# Designing a nanobody against the toxin RelE

The target is the addiction module toxin RelE from Tannerella sp. oral taxon 808.

Target sequence: MKKLRFSTKARKDLKRYRNQPERMRRLFAVIDVLLKDERLPEAFKMHGLSGRYTGCLECHVENDFLLIWRDEEENCLYVLRVGTHSELFGS

Starting nanobody, numbered sequentially along the chain: QVQLQESGGGTVQPGGSLKLSCSAAPESDFRILFMGWFRQAPGQEREFVAGINLLFGYTYYADSVKGRFTISRDNAMNAVYLQMNSVKAEDTAVYYCAASNLLSPSRITRGDYYWGQGTQVTVSS

Predicted structure:
């Protein structure tokens, strides 16, 4: 089972959504799948990212609610960002 | 290794209240992300009662206890409390504190929990 860490930006992202409990509960269930090193169902559209997020993975917790993470040393799941496509990729 | 200390069990009349407490000894406290309560009546499977995600305080309840039981936490002490109100005979069971390094009870299996020794709650008139 992996260890869980959050980036500074991810912690701020999560605070933005604290009043949306059902969305957050879905997010936590997805994170647990990753912590157990299990495969996400195809509906979550898990894929690799390029550009500034090269080496990171993304999935769709909801159609427009994304989780970006990478695996790190010491069996660690490092969550980088959480949010809408606009929040994470917009200018 | 997680050591769980439970307290607060006892006898209570139907319609009464009782408060259970559980604290985790801090050995891997950075890894405890969820704490909660299960219960087991004689001859039955251990069933989930209530739990709380320690990162953001999101609570979870079994349908049979919603509106009657309230779970809360003390972040400074890695402790959780179960306030049991309007208790019924069917609430009689051994109550087990449980802790996990996962976030959501829908993904946490029985083998993913660290367990307390249990505390007896008896509802009788």
């Amino acid at each position: 089972m992996k260890k869980l860490r959050f980036s500074t930006k991810a912690r701020k992202d999560l605070k933005r959504y604290r009043n949306q409990p059902e969305r957050m509960r879905r997010l936590f269930a997805v994170i647990d799948v990753l912590l157990k090193d299990e495969r996400l169902p195809e509906a979550f559209k898990m894929h690799g990212l390029s550009g500034r997020y090269t080496g990171c993975l993304e999935c769709h917790v909801e159609n427009d609610f994304l989780l970006i993470w990478r695996d790190e040393e010491e069996n660690c799941l490092y969550v980088l960002r959480v949010g809408t496509h606009s929040e994470l990729f917009g200018s | 290794q997680v050591q769980l200390q439970e307290s607060g069990g006892g006898t209570v009349q139907p319609g009464g209240s009782l408060k259970l407490s559980c604290s985790a000894a801090p050995e891997s406290d950075f890894r405890i992300l969820f704490m909660g309560w299960f219960r087991q009546a004689p001859g039955q499977e251990r069933e989930f009662v209530a739990g709380i995600n320690l990162l953001f305080g999101y609570t979870y309840y079994a349908d049979s206890v919603k509106g009657r039981f309230t779970i809360s936490r003390d972040n400074a002490m890695n402790a959780v409390y179960l306030q049991m109100n309007s208790v019924k005979a069917e609430d009689t069971a051994v109550y087990y504190c449980a802790a996990s390094n996962l976030l959501s009870p829908s993904r946490i299996t029985r083998g993913d929990y660290y367990w307390g020794q249990g505390t007896q709650v008896t509802v009788s008139s």

All structures and binding outcomes here are computed predictions rather than measurements.

## The CDR2 and CDR1 loops

What does T59Y do in CDR2 of the starting nanobody, the initial template? Predicted binding is essentially unchanged, so Thr59 stays. The binder's Thr59 hydrogen-bonds to the target's Arg25 through its backbone, and Tyr59 does the same. A main-chain bond plausibly depends little on the side chain.

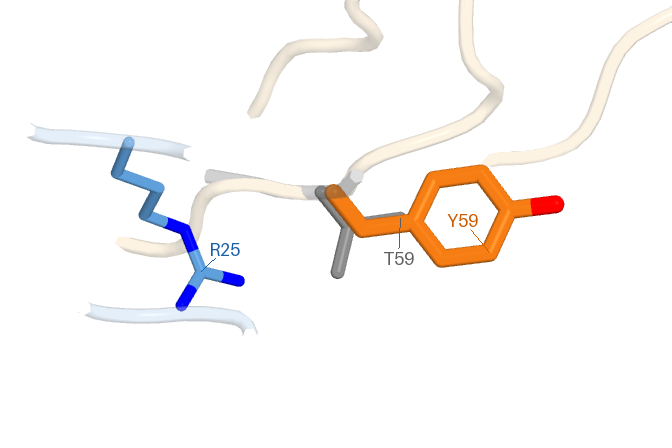
T59Y beside the target's Arg25, with the old side chain in gray, the new one in orange and target residues in blue. These views use one predicted model apiece and draw its polar contacts as dashes; the text counts only contacts that most of the models share.

How does R31Y fare in CDR1? Predicted binding is greatly reduced, and the mutation is dropped. The binder's Arg31 has no lasting contact with the target, yet the tyrosine mutant cannot be placed with confidence. The contacts do not explain this loss.

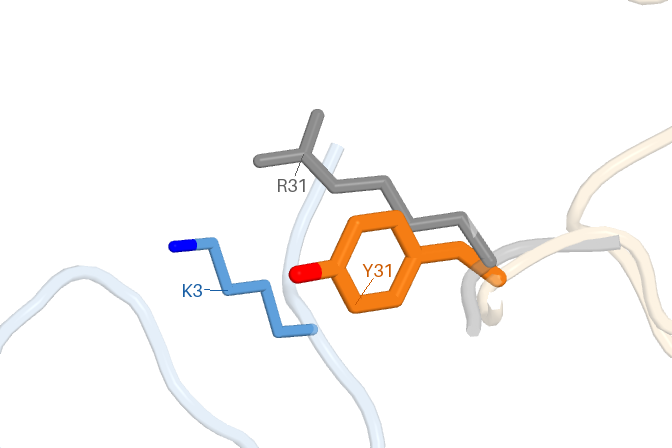
R31Y overlaid on the template's pose, near the target's Lys3.

What happens when Y60T replaces a CDR2 ring with a short side chain? Predicted binding is about unchanged, and the template keeps its tyrosine. The binder's Tyr60 lies against the target's Arg25, which Thr60 only grazes, so this packing appears dispensable.

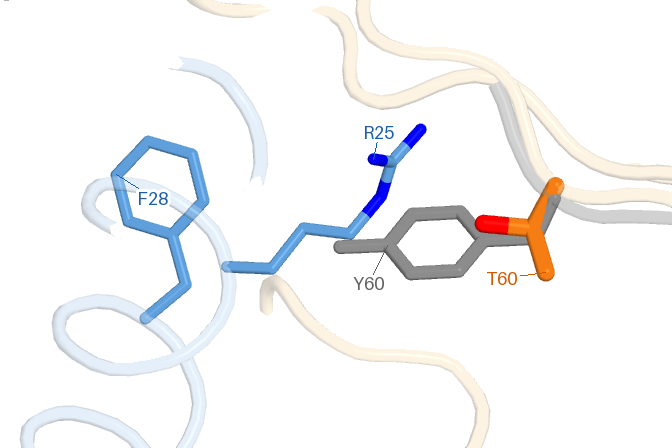
Y60T with the target's Arg25 and Phe28.

What about Y58K, in the same loop? It sharply reduces predicted binding and is discarded. The binder's Tyr58 rests on the target's Pro21, Met24 and Phe28 and hydrogen-bonds to the backbone of Arg18. The mutant has no reliable pose. A flexible, charged lysine is probably a poor cover for this nonpolar patch, especially between the target's Arg18 and Arg25.

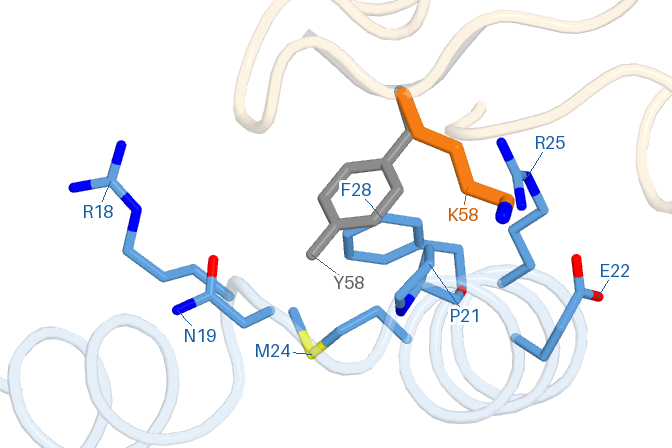
Y58K overlaid on the template's pose, among the target's Arg18, Pro21, Met24, Arg25 and Phe28.

## The target's helix around Phe28 and Asp32

What is the effect of L103W in CDR3? Predicted binding is heavily reduced, and leucine is retained. The binder's Leu103 nestles against the target's Phe28 and Ile31 while its backbone hydrogen-bonds to Asp32. With tryptophan, the model finds no convincing complex. Both residues are hydrophobic, so the likelier problem is the size and shape of the indole ring.

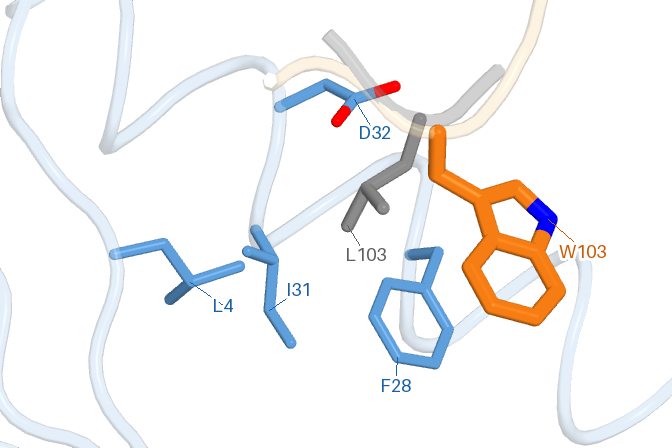
L103W with the target's Leu4, Phe28, Ile31 and Asp32.

How does the CDR2 mutation N53K turn out? Here predicted binding is much reduced, so Asn53 remains. This small, neutral binder residue touches the target's Phe28, whereas the lysine mutant has no dependable pose. A longer, positive side chain may be hard to accommodate beside that ring, with the target's Arg25 close by.

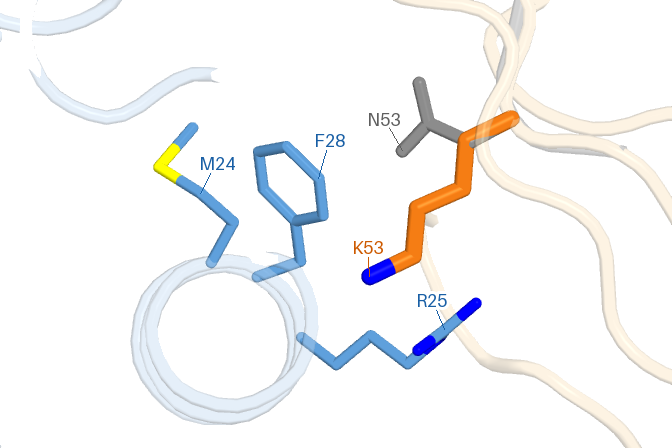
N53K overlaid on the template's pose, near the target's Met24, Arg25 and Phe28.

What do L102V and L103M do together in CDR3? The pair greatly reduces predicted binding and is not kept. The binder's Leu102 spans the target's Met1, Asp32, Leu35 and Lys36, but the shorter Val102 reaches only Met1. Met103 preserves the contacts of Leu103 and adds the target's Leu4.

Elsewhere, the binder's Ser104 gains a hydrogen bond to the target's Asp32 but leaves Phe28, while the binder's Leu55 and Phe56 lose the target's Phe6 and Met24, respectively. The lost reach at position 102 is a plausible cause, although neither mutation is tested alone.

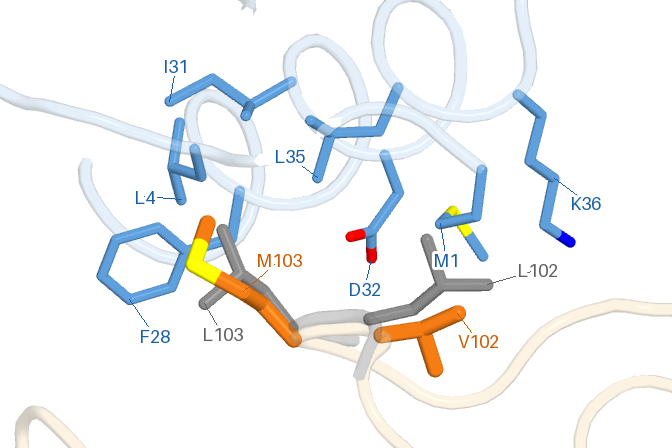
L102V and L103M with the target's Met1, Leu4, Phe28, Ile31, Asp32, Leu35 and Lys36.

And if L102V is paired with S104Y? Predicted binding is again greatly reduced, and both are dropped. In the template, Ser104 touches the target's Phe28 and makes a backbone hydrogen bond to Asp32. The mutant's position on the target is uncertain. Valine may give up packing, or tyrosine may crowd the helix, but the two effects cannot be separated.

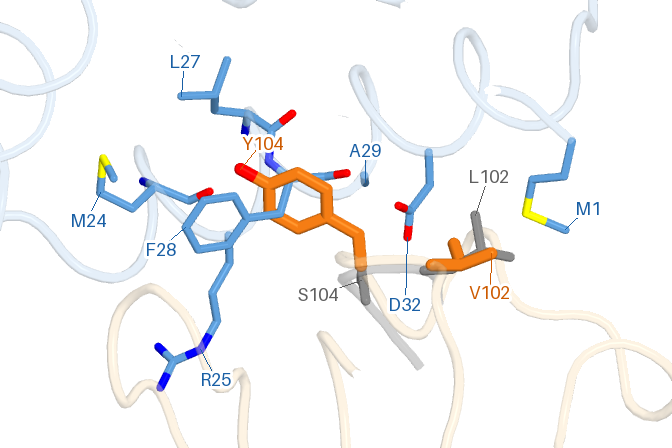
L102V and S104Y overlaid on the template's pose, near the target's Met1, Phe28, Ala29 and Asp32.

What does L102D do on its own? It leaves predicted binding severely reduced, with no trustworthy pose, and Leu102 stays. Aspartate might pair with the target's Lys36, but it would also sit near the like-charged Asp32 and remove nonpolar contact with Met1 and Leu35. Together with the valine mutants, this suggests that the position needs both reach and hydrophobic character.

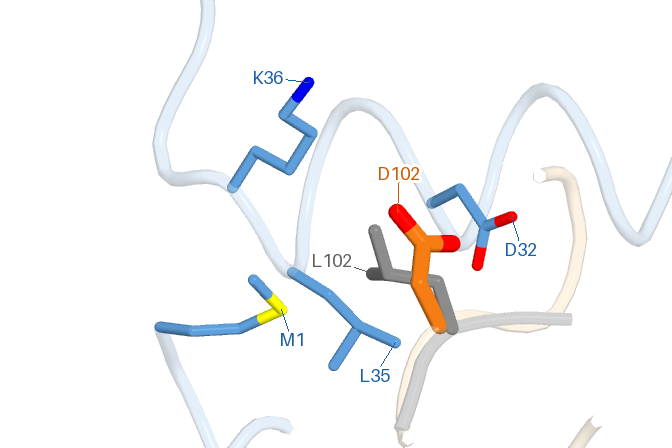
L102D overlaid on the template's pose, beside the target's Met1, Asp32, Leu35 and Lys36.

## The CDR2 aromatics and Leu103 of CDR3

How does Y60K compare with the template? Predicted binding is reduced, and the mutation is set aside. Unlike Tyr60, which leans on the target's Arg25, Lys60 makes no persistent contact. The binder also loses the backbone bond from Thr59 to Arg25 and the contacts of Asn53 and Ser104 with the target's Phe28, though its Leu103 picks up the target's Leu4. Since threonine is tolerated here, charge repulsion from Arg25 is a likelier explanation than the missing ring.

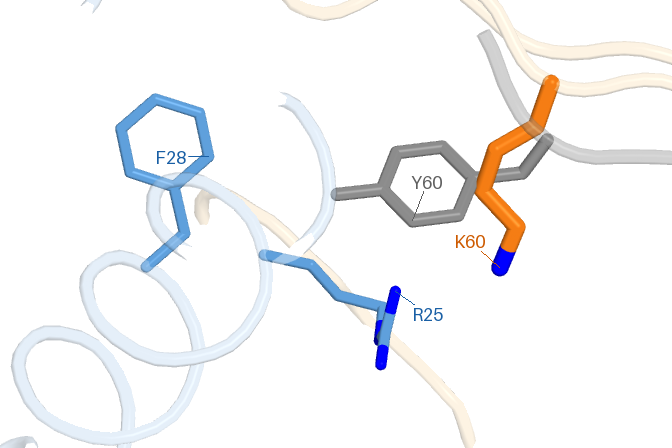
Y60K with the target's Arg25 and Phe28.

What comes of L103H in CDR3? Predicted binding is strongly reduced, so the template stands. The binder's Leu103 lies on the target's Phe28 and Ile31, but the histidine mutant yields no credible arrangement. A flat, polar ring presumably suits this oily site less well than a branched aliphatic chain.

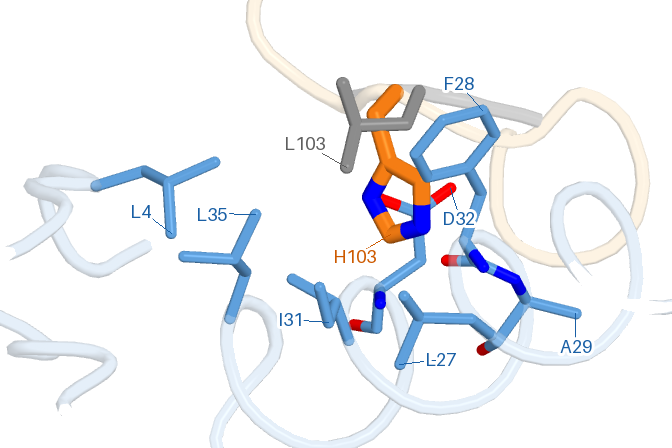
L103H overlaid on the template's pose, among the target's Leu4, Phe28, Ile31, Asp32 and Leu35.

What is the result of Y58N in CDR2? This mutant shows greatly reduced predicted binding and is discarded. No well-defined complex emerges. Asparagine can form hydrogen bonds, but it is probably too small and polar to cover the target's Pro21, Met24 and Phe28 as the binder's Tyr58 does.

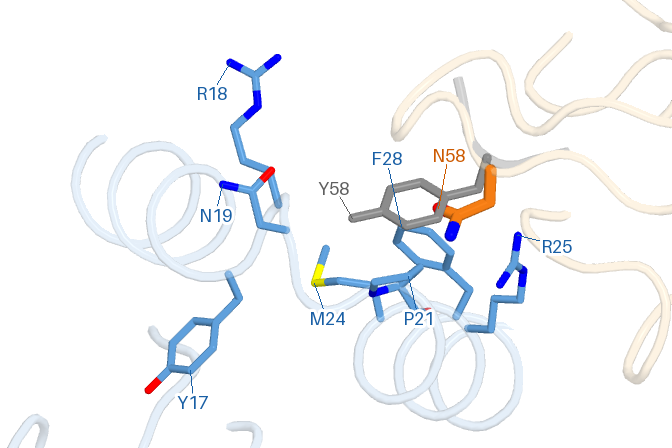
Y58N overlaid on the template's pose, near the target's Arg18, Pro21, Met24 and Phe28.

And Y58F, at the same position? Predicted binding is improved, and this mutant becomes the template. Without a hydroxyl, the binder's Phe58 gives up the hydrogen bond to the target's Arg18 backbone, but it packs against Arg18 as well as Pro21, Met24 and Phe28. Taken with lysine and asparagine, this suggests that the ring matters more than the hydrogen bond.

The binder's Leu103 also gains the target's Leu4, and its Ser104 gains a hydrogen bond to Asp32. In exchange, Ser104 loses the target's Phe28, and the binder's Phe56 loses Met24.

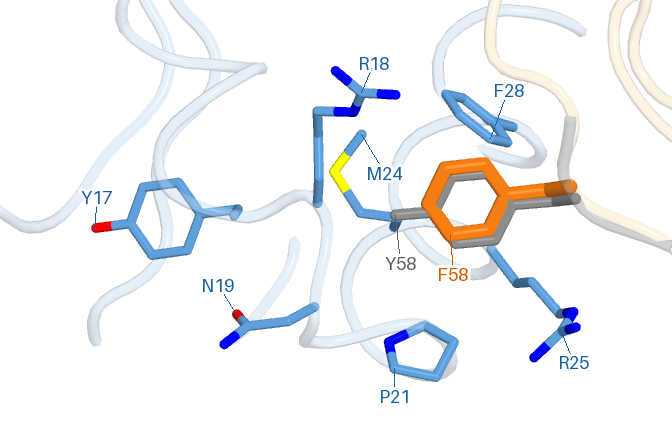
Y58F with the target's Arg18, Pro21, Met24, Arg25 and Phe28.

What does the reverse exchange, F56Y, do nearby in CDR2? It reduces predicted binding drastically, and Phe56 is kept. That binder ring sits among the target's Phe6, Leu14 and Phe28, while the tyrosine mutant cannot be reliably positioned. The added hydroxyl may lack room or a polar partner in this hydrophobic cluster.

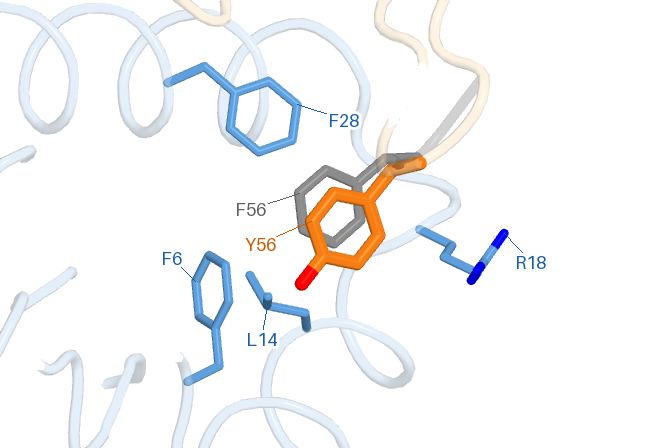
F56Y with the target's Phe6, Leu14, Arg18 and Phe28.

How does L103W behave in the template carrying Phe58? Predicted binding is greatly reduced here too, and leucine stays. The binder's Leu103 now contacts the target's Leu4 along with Phe28 and Ile31, and retains its backbone bond to Asp32. Tryptophan again leaves the pose unresolved, consistent with a site that has little room for a bulky ring.

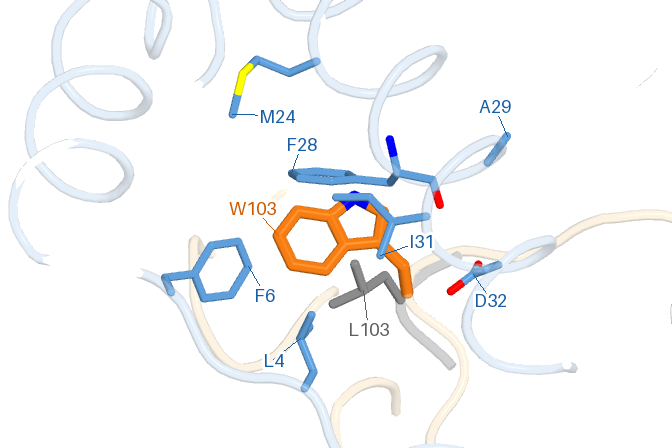
L103W overlaid on the template's pose, near the target's Leu4, Phe28, Ile31 and Asp32.

## The target's N-terminal segment and neighboring helix

What happens when R31Q in CDR1 is combined with Y60W in CDR2? Together they improve predicted binding, and both enter the template. The binder's Arg31 only brushes the target's Leu4, whereas Gln31 hydrogen-bonds to its backbone. Trp60 keeps tyrosine's contact with the target's Arg25 and extends to Phe28. The binder's Asp29 also forms a salt bridge with the target's Lys3, and its Leu33 meets Leu4.

A neutral amide is a natural partner for a strand's backbone, and a broader ring can cover more of a helix. Either could account for the gain, as neither is tried alone.

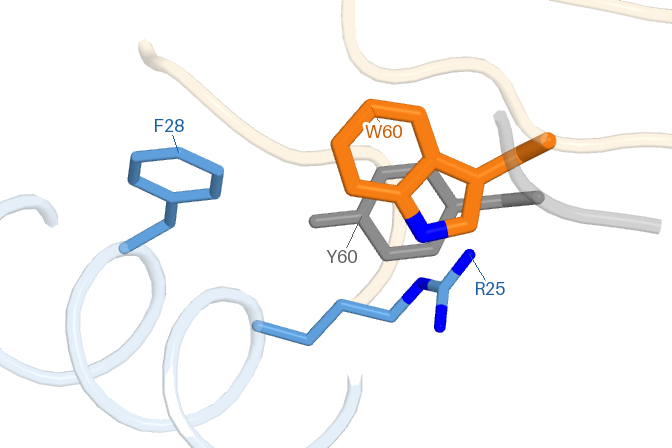
The Y60W mutation of this pair, with the target's Arg25 and Phe28.

What follows from N101G in CDR3? Predicted binding is improved, and Gly101 is carried forward. The binder's Asn101 rests against the target's Met1, while glycine only skims Met1 and Leu35. Further along the loop, the binder's Arg107 recovers a backbone hydrogen bond to the target's Lys36 that the starting design also has. The thinner contact at position 101 does not explain the gain, but glycine's flexibility may let the loop settle more favorably.

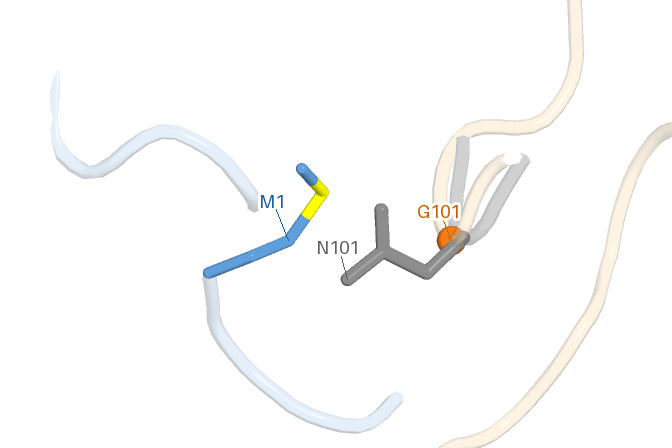
N101G beside the target's Met1.

What does adding a methyl group through S104T do? Predicted binding is effectively unchanged, so the template keeps serine. The binder's Ser104 hydrogen-bonds to the target's Asp32 through both backbone and side chain. Thr104 keeps the backbone bond and trades the other for packing against the target's Phe28 and Ala29, while the binder's Arg107 loses its bond to Lys36. These gains and losses appear to cancel.

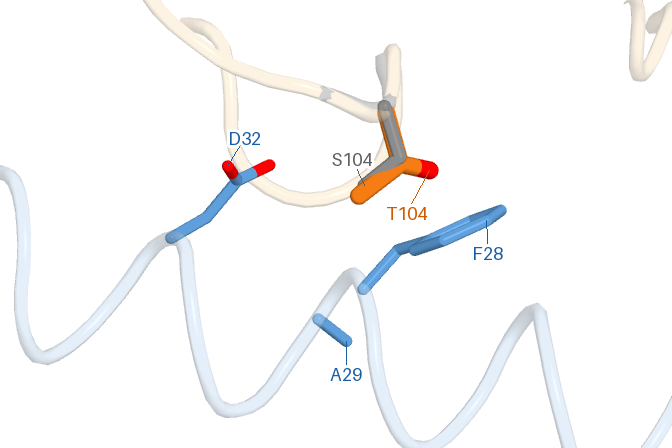
S104T with the target's Phe28, Ala29 and Asp32.

## The interface as a whole

The best design carries R31Q, Y58F, Y60W and N101G. Its predicted binding is greatly improved over the starting nanobody, and its interface is modelled with confidence.

Final sequence: QVQLQESGGGTVQPGGSLKLSCSAAPESDFQILFMGWFRQAPGQEREFVAGINLLFGFTWYADSVKGRFTISRDNAMNAVYLQMNSVKAEDTAVYYCAASGLLSPSRITRGDYYWGQGTQVTVSS

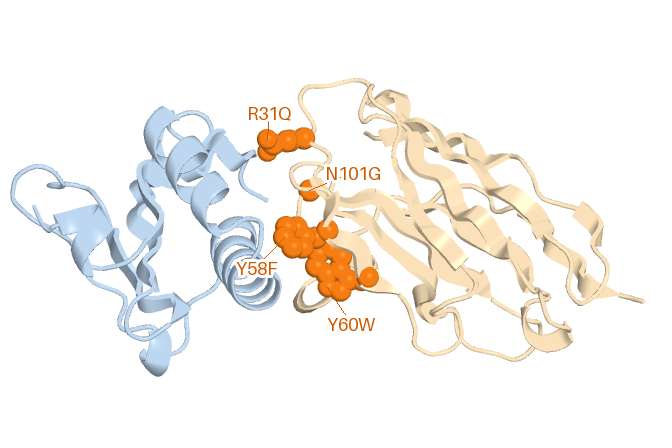
The final complex, with the target in pale blue, the binder in pale orange and side chains that differ from the start as orange spheres.

The predictions favor a binder that surrounds the target's Phe28 with closely fitting nonpolar side chains. In CDR2, that means phenylalanine at position 56, against the target's Phe6 and Leu14, and at position 58, over Pro21, Met24 and Arg25. In CDR3, they favor Leu102 reaching from the target's Met1 to Leu35 and Lys36, and Leu103 against Leu4 and Ile31. Glycine is preferred to asparagine at binder position 101, and either serine or threonine serves at 104.

Polar contacts frame this core. The backbones of binder residues 103 and 104 bond to the target's Asp32, and that of residue 59 to Arg25. The binder's Asp29, Arg107 and Asp112 form salt bridges with the target's Lys3, Glu38 and Lys36, respectively, although these binder positions are never varied. Gln31 and Trp60 are favored as a pair, reaching the target's Leu4 strand and its Arg25 and Phe28.

The predictions argue against lysine at binder positions 53, 58 and 60, all near the target's Arg25, and against tyrosine at 31 or 56, asparagine at 58, aspartate at 102, and tryptophan or histidine at 103. Valine at 102 is also suspect, though it appears only alongside other mutations.